User: The target is Immunity protein 53 from Flavobacteriales, possibly one domain of it: MSINLVPIVEAIYNYYNEFTYVKLIIQYEFTESGSYKFLIRYVSDSGELIPTEIDSDPIDDEIEKVSEYFETKINTEEKFNRFIIEINNDKTYSQKQYWDVKKEKQDLLNSAEVFYQWVNERMMSMIFEYEKDNDIVPTEYDSDGDLEYLSSWDSGVFTFHINEKNNLEYKVVLTKDEKERTLDFPLKDYFIEGILDHYKVTNNELSDEWKPWNTMILKSLHYDIPYDKRDEFVNYILE

The starting minibinder is: VIVRLRPRGGDKASIRRAVREVAPDLRPYRTKERLKEFLLEQMPDVDPEIIDDEFVDELLPLVVRR

In silico complex, binder last:
């Protein structure tokens, strides 16, 4: 099945009819499941490539035509994850489509690289709950006699191991003033599932970049959240 | 930039995969409430009870970054 681009070309060309440009570049970037990013840039008279925005509501149907075309091709040898339309200022246009293998892998790598931050923050939340449940409130009085809340630790080492039965084993070691302590508390189910999913993705989808592993060690350095700032920290990270 | 989420199914596994695939472009939605709102808006045909707070917490690691 071929695609008729005239409707989308006409809609976008007309939207920009009062603008000065050499050409418009419309770029779709599809994921394998069919999610996509749609962006427009123009080439100025000076040759600069400038991002621009369009109100997509009036042309939503036209934008979706390319997504529908993607769905007809994704399970064929003609699959693509990049679709590009170039519109000249005389309304002539061209298209190209191709499969960018590096984009697919890079998307997974980006997701994997940010995962450690989520782990640290959720471990901190569970440690804060553990300390609250055990009446651990590190405070001292400052020189003015006011109560001052201290950090519960200077650093931490979180070890996660996926055993031969695909169950998660873990160890939480905190250091305060060069003294280590090991905490023993249950991890929440959603956190366990997040680590197991990360394990599957990195071992199965990223094997060219990461060697197979069954142990992850996170070193939480410079993570100093005073007791009275714990709720504020969680809200800030979630915002 | 316009981002459209199109999971292959309405189940949690399909949604998680779709979010992982577009995660670098979800920076504006890196809070729990913003991510939940985005998911409900993008998937009106999905049972909203599937997009509960616990599930959004499972998805946040895919979106949140330093």
């Amino acid at each position: 099945m071929s695609i008729n681009l005239v409707p989308i070309v006409e809609a976008i060309y007309n939207y920009y009819n009062e603008f000065t440009y050499v050409k418009l570049i419309i770029q779709y970037e599809f994921t394998e499941s069919g999610s996509y990013k749609f962006l427009i840039r123009y080439v100025s008279d000076s040759g600069e490539l400038i991002p621009t925005e369009i109100d997509s509501d009036p042309i939503d149907d036209e934008i979706e035509k390319v997504s529908e075309y993607f769905e007809t091709k994704i399970n064929t040898e003609e699959k693509f994850n990049r679709f590009i339309i170039e519109i000249n200022n005389d309304k002539t246009y061209s298209q190209k489509q191709y499969w960018d293998v590096k984009k697919e892998k890079q998307d997974l790598l980006n997701s994997a690289e940010v995962f450690y931050q989520w782990v640290n923050e959720r471990m901190m939340s569970m440690i804060f709950e553990y300390e609250k449940d055990n009446d651990i409130v590190p405070t001292e009085y400052d020189s003015d006699g006011d109560l001052e809340y201290l950090s519960s630790w200077d650093s931490g080492v979180f070890t996660f191991h996926i055993n031969e039965k695909n169950n998660l084993e873990y160890k939480v070691v905190l250091t305060k003033d060069e003294k280590e302590r090991t905490l023993d508390f249950p991890l929440k189910d959603y956190f366990i599932e997040g680590i197991l999913d990360h394990y599957k993705v990195t071992n199965n989808e990223l094997s060219d970049e990461w060697k197979p592993w069954n142990t992850m060690i996170l070193k939480s350095l410079h993570y100093d959240i005073p007791y009275d700032k714990r709720d504020e920290f969680v809200n800030y990270i979630l915002e | 930039v316009i981002v459209r989420l199109r999971p292959r199914g309405g189940d949690k596994a399909s949604i998680r995969r779709a979010v992982r695939e577009v995660a670098p472009d979800l920076r504006p939605y890196r809070t729990k409430e913003r991510l939940k709102e985005f998911l409900l808006e993008q998937m009106p045909d999905v049972d909203p009870e599937i997009i509960d707070d616990e599930f959004v917490d499972e998805l946040l690691p895919l979106v949140v970054r330093r």

Where does it sit?

Reply: The binder's Ile2 and Arg4 pair backbones with a target strand at Phe38 and Tyr36, while its Arg4, Arg6 and Arg8 form salt bridges to the target's Asp60, Glu64 and Glu71. Its first helix lies by target Thr31, Ser33, Ser111 and Asp197, and its third by target Trp118 and Tyr190. All structures and binding effects here are computed, not measured.

User: What does Arg20Ile do in the binder's first helix?

Reply: It gives a large predicted gain. Arginine touches target Ser111 and forms a salt bridge with Asp197; isoleucine gives up the bridge and rests against Ser111 and Val114. Binder Ala13 and Ala23 also gain contacts with target Asp197 and Val114, respectively. A compact hydrophobic side chain probably seats the helix better. This design becomes the template for the next step.

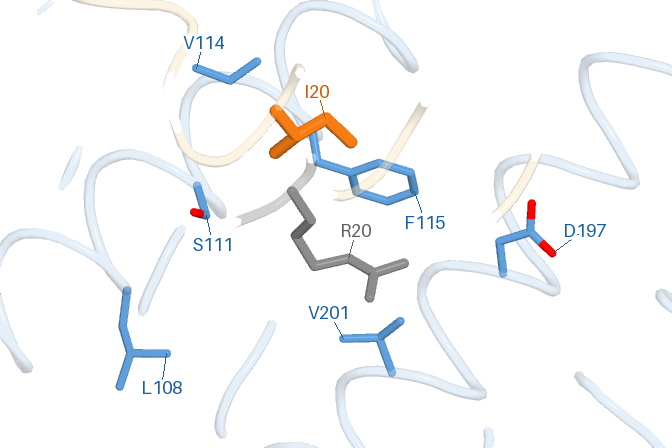
Arg20Ile near Ser111, Val114 and Asp197, with the old side chain gray, the new one orange and target residues blue. Here and below, any dashes link polar atoms that lie close in one sampled model; the text follows the consensus of the predictions, so the two can differ.

User: What about Arg4Lys, in the binder's strand?

Reply: The modelled interaction is about the same, so the template stays. Lysine keeps the backbone pairing with target Tyr36 and the salt bridge to Asp60. The hydrogen bond to target Ser56 goes, and appears dispensable.

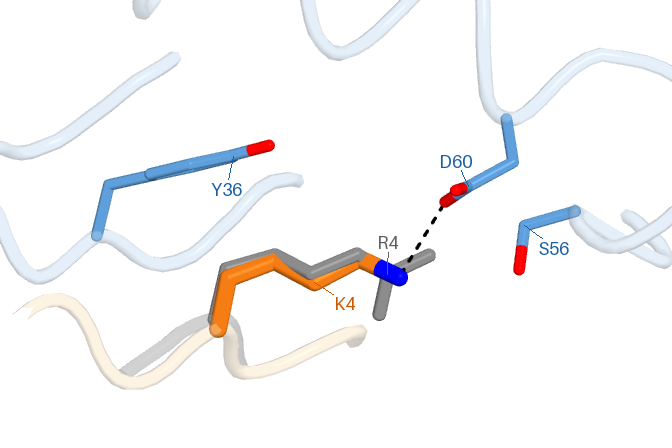
Arg4Lys beside target Tyr36, Ser56 and Asp60.

User: And Glu21Ser, in the first helix?

Reply: That design is less likely to bind, by the model, and is set aside. Serine still touches target Thr31 but loses glutamate's hydrogen bonds to Thr31 and Ser33, probably for lack of reach. Binder Ala13 and Arg16 also lose their contacts with target Asp197.

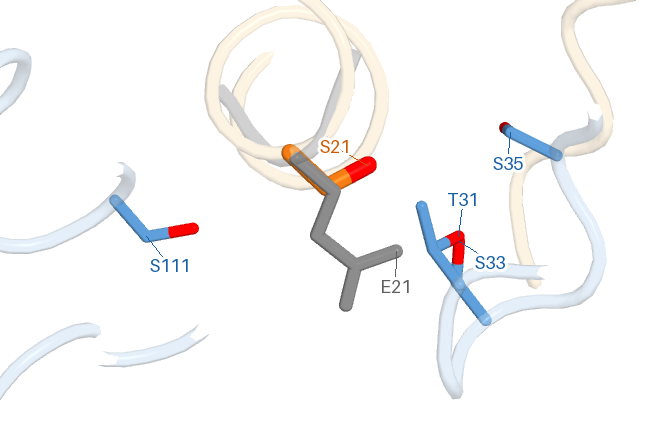
Glu21Ser with target Thr31, Ser33 and Ser35.

User: How does Glu21Leu compare with the template?

Reply: The predicted effect is negative, so Glu21 stays. Leucine also lies against target Thr31, but its side chain cannot hydrogen-bond to the Thr31 and Ser33 hydroxyls. Both replacements suggest that contact alone is not enough here.

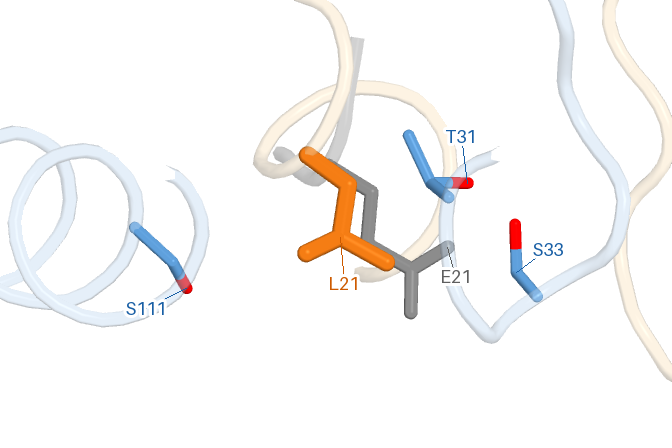
Glu21Leu with target Thr31, Ser33 and Ser111.

User: What happens with Leu62Asp, in the third helix?

Reply: The modelled interaction gets weaker, and the mutation is dropped. Leucine nestles against target Val114 and Trp118, whereas aspartate finds no lasting partner. Binder Val1 and Ala23 also lose touch with target Leu39 and Val114. A charged group likely suits this hydrophobic patch poorly.

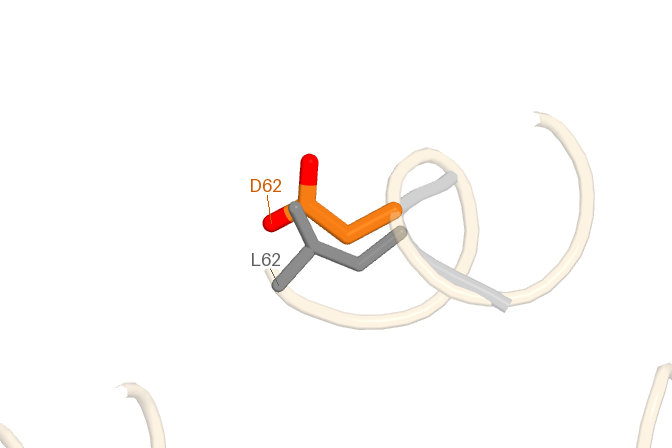
Leu62Asp, with the old binder laid onto the new pose and no target residue close enough to draw.

User: What does Arg16Leu do in the first helix?

Reply: It brings a predicted gain and joins the template. Arginine touches target Gly194 and pairs with Asp197; leucine instead meets Trp118. Binder Lys12 and Ala13 pick up target Tyr190, and Ala13 shifts from Asp197 to Glu193, though binder Ala23 and Leu62 lose target Val114. Nonpolar contact with the tryptophan ring plausibly outweighs the lost salt bridge.

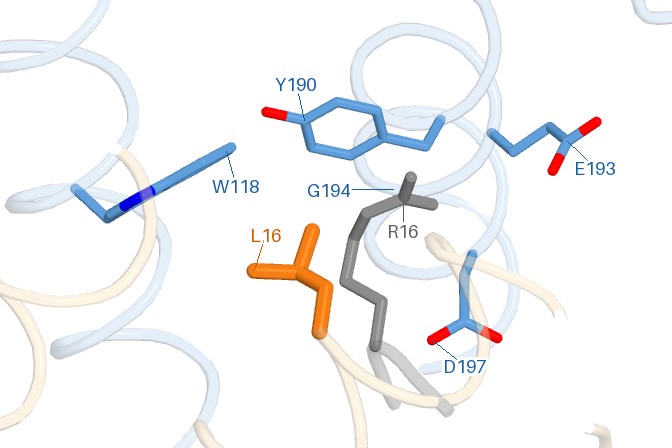
Arg16Leu among target Trp118, Tyr190, Gly194 and Asp197.

User: And Val64Thr, in the third helix?

Reply: The prediction hardly moves, and valine stays. Neither side chain holds a contact with the target, which may explain why adding a hydroxyl matters little.

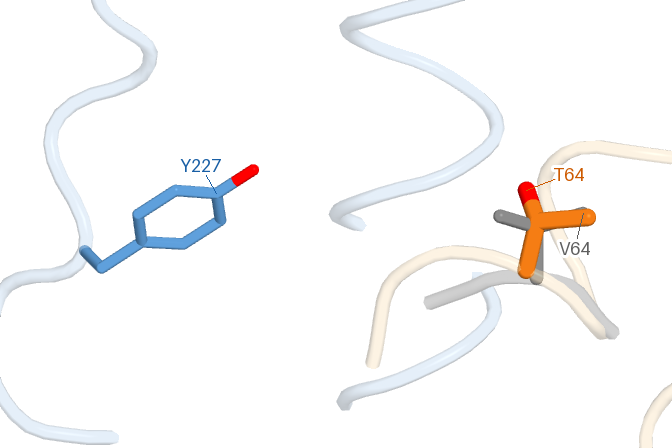
Val64Thr with target Tyr227.

User: What about Glu58Gln, in the same helix?

Reply: The predicted effect is neutral, leaving the template as it is. Glutamate forms salt bridges with target Arg122 and Lys188 and a hydrogen bond with Tyr190. Glutamine hydrogen-bonds to Arg122, touches Tyr190 and keeps the backbone hydrogen bond to target Trp118. These contacts may make up for the missing charge.

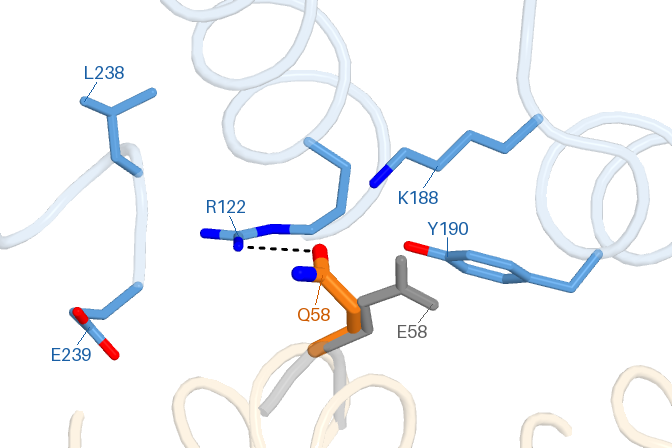
Glu58Gln near target Arg122, Lys188 and Tyr190.

User: How does Val1Ile + Val64Ile fare?

Reply: It is about as likely to bind, by the model, and neither mutation is kept. At the binder's N-terminus, isoleucine touches target Lys37 and Leu39 just as valine does. Binder Ile64 newly reaches target Leu238, with no evident benefit.

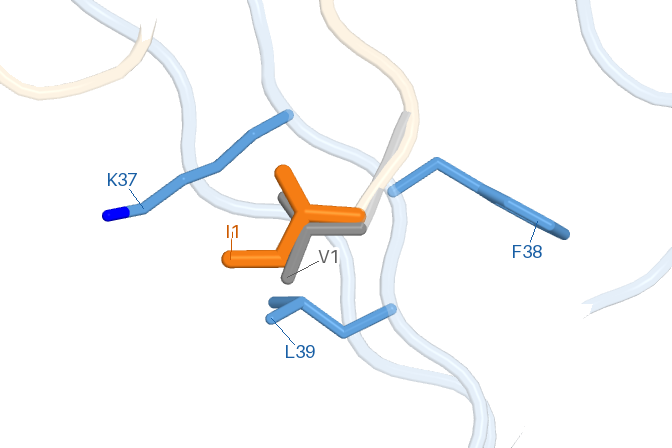
Val1Ile beside target Lys37, Phe38 and Leu39.

User: And Glu21Asp + Leu62Tyr?

Reply: This step is a large predicted loss, so the template stands. The shorter Asp21 abandons target Thr31 and Ser33 and hydrogen-bonds to Ser111. Binder Tyr62 keeps leucine's contact with target Trp118, bonds to its backbone, and adds Val114 and Gln117. Losing glutamate's hydrogen bonds fits the earlier steps, but the two mutations' shares cannot be separated.

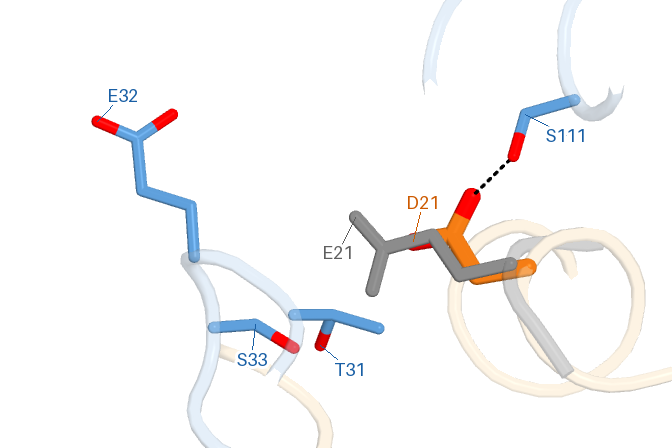
Glu21Asp with target Thr31, Ser33 and Ser111.

User: What does Ile2Ser do in the strand?

Reply: Predicted binding is essentially unchanged, and isoleucine remains. Serine keeps both the backbone pairing and the contact with target Phe38, but loses Ser56; binder Arg65 also stops leaning on target Glu121. The backbone seems to matter more than the side chain here.

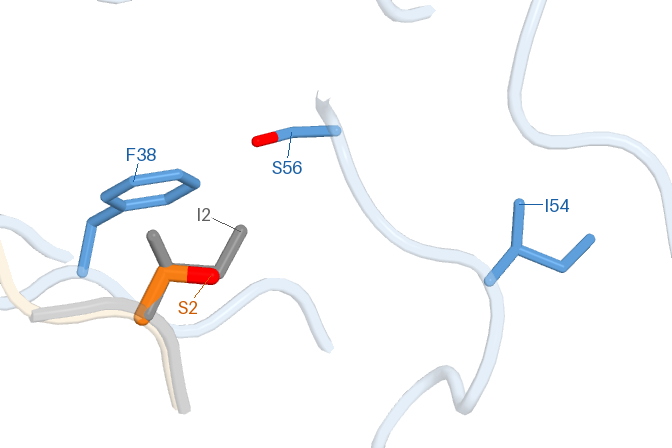
Ile2Ser near target Phe38, Ile54 and Ser56.

User: What about Leu16Phe + Glu21Pro, both in the first helix?

Reply: The modelled interaction gets far weaker, and both are discarded. In the template, Leu16 meets target Trp118 and Glu21 bonds to target Thr31 and Ser33. The variant cannot be placed reliably, so no new contacts explain the result. Proline may distort the helix and phenylalanine may crowd the site, but neither is tested alone.

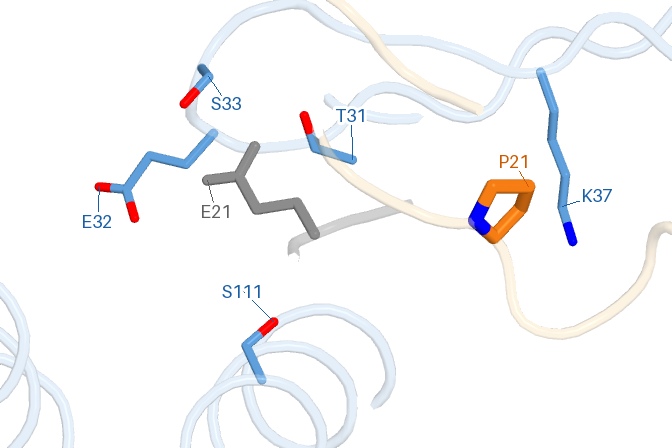
Glu21Pro, with the variant laid onto the earlier design's pose, near target Thr31, Glu32 and Ser33.

User: And Arg66Gly, at the binder's C-terminus?

Reply: There is no clear predicted gain or loss, so arginine stays. It touches target Val114 and hydrogen-bonds to Gln117, while glycine holds on to nothing. These contacts at the chain's end apparently contribute little.

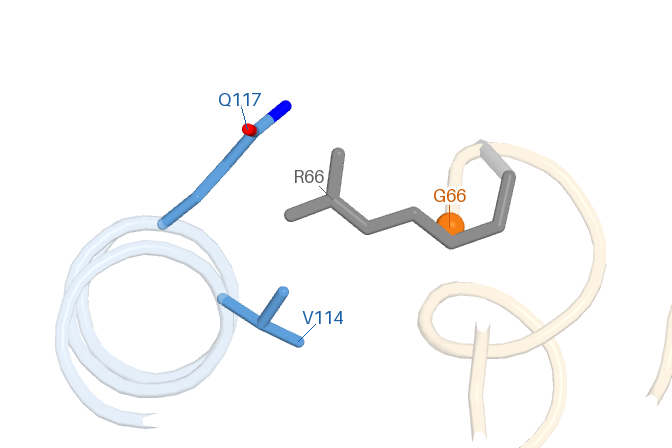
Arg66Gly with target Val114 and Gln117.

User: How about Val64Phe?

Reply: The modelled interaction holds level, and the template is unchanged. Like valine, the larger ring finds no stable place on the target. Neighbouring binder Arg65 trades its packing against target Glu121 for a hydrogen bond to Gln117.

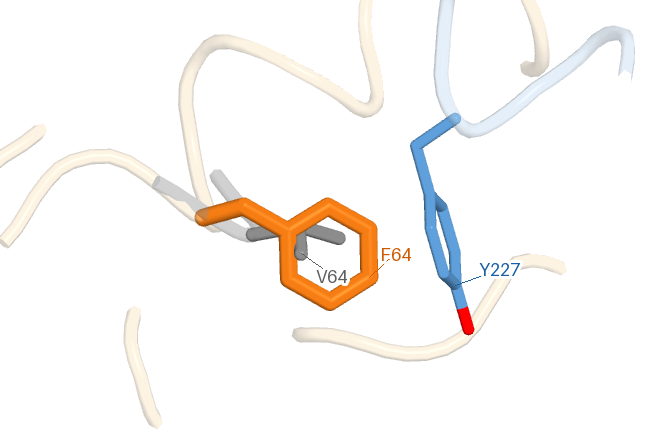
Val64Phe with target Tyr227.

User: What does Pro24Asp + Leu62Ile do?

Reply: The design is more likely to bind, by the model, and becomes the template. In the loop after the first helix, Asp24 hydrogen-bonds to target Asn110, where proline has no steady partner. Binder Ile62 preserves leucine's contact with target Trp118, while binder Ala13 loses target Tyr190. The new hydrogen bond is a plausible cause, but neither mutation can be credited alone.

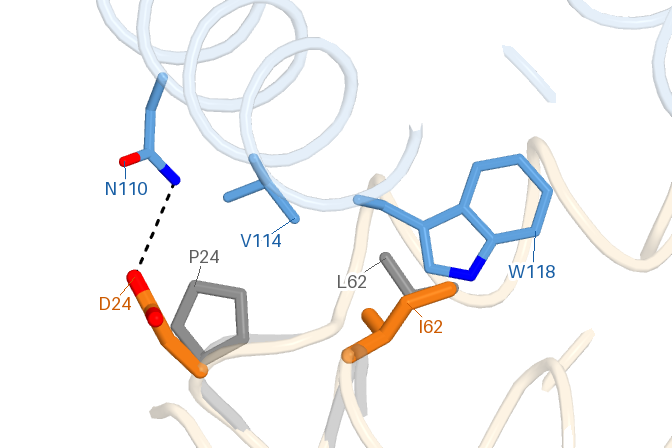
Pro24Asp + Leu62Ile with target Asn110, Val114 and Trp118.

User: And Arg17Asn + Glu54Tyr, in the first and third helices?

Reply: The predicted effect is strongly negative, and the pair is rejected. Binder Arg17 forms a salt bridge with target Glu32 and lies against Val201, while binder Glu54 pairs with target Lys188. Asparagine only grazes target Asp197 and Val201, and tyrosine merely brushes Lys188 and Tyr190. Binder Glu21 also loses part of its hold on target Ser33. The missing bridges probably matter, though their separate roles are unknown.

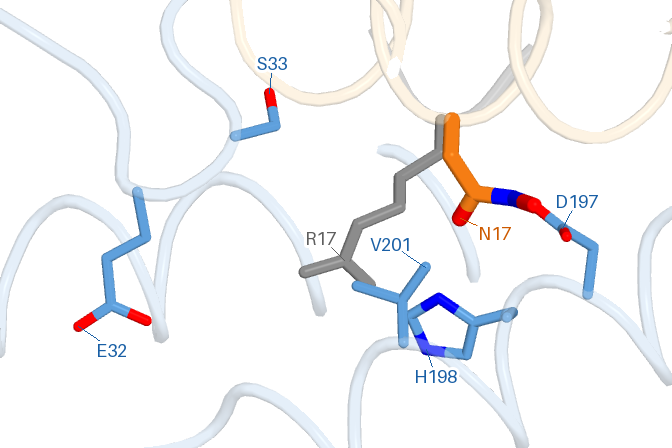
Arg17Asn near target Glu32, Asp197 and Val201.

User: Which design comes out best overall?

Reply: The one carrying Arg16Leu + Arg20Ile + Pro24Asp + Leu62Ile is far more likely to bind than the start, by the model, and its interface is confidently predicted. Its sequence is: VIVRLRPRGGDKASILRAVIEVADDLRPYRTKERLKEFLLEQMPDVDPEIIDDEFVDELLPIVVRR

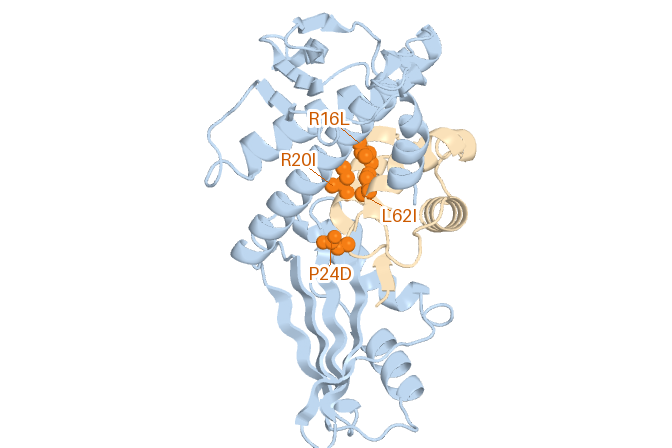
The final complex, with the target pale blue, the binder pale orange and side chains that differ from the start as orange spheres.

User: What does this target want from a binder?

Reply: The predictions favor aliphatic side chains at binder positions 16, 20 and 62, facing the target patch around Val114, Phe115 and Trp118. Replacing arginine at 20 gives the largest predicted gain from one mutation. Around this patch, they favor glutamate at 21 to reach target Thr31 and Ser33. Evidence from paired mutations only also supports aspartate at 24 and the salt bridges of binder Arg17 and Glu54.

The binder's strand pairs with target Tyr36 and Phe38, and its positive residues at 4, 6 and 8 face acidic partners, though 6 and 8 go untested. Binder positions 1, 2, 4, 58, 64 and 66 tolerate the replacements tried, without predicted benefit. The predictions argue against shortening Glu21 or making it nonpolar, placing aspartate at 62, and removing the charges at 17 and 54 together.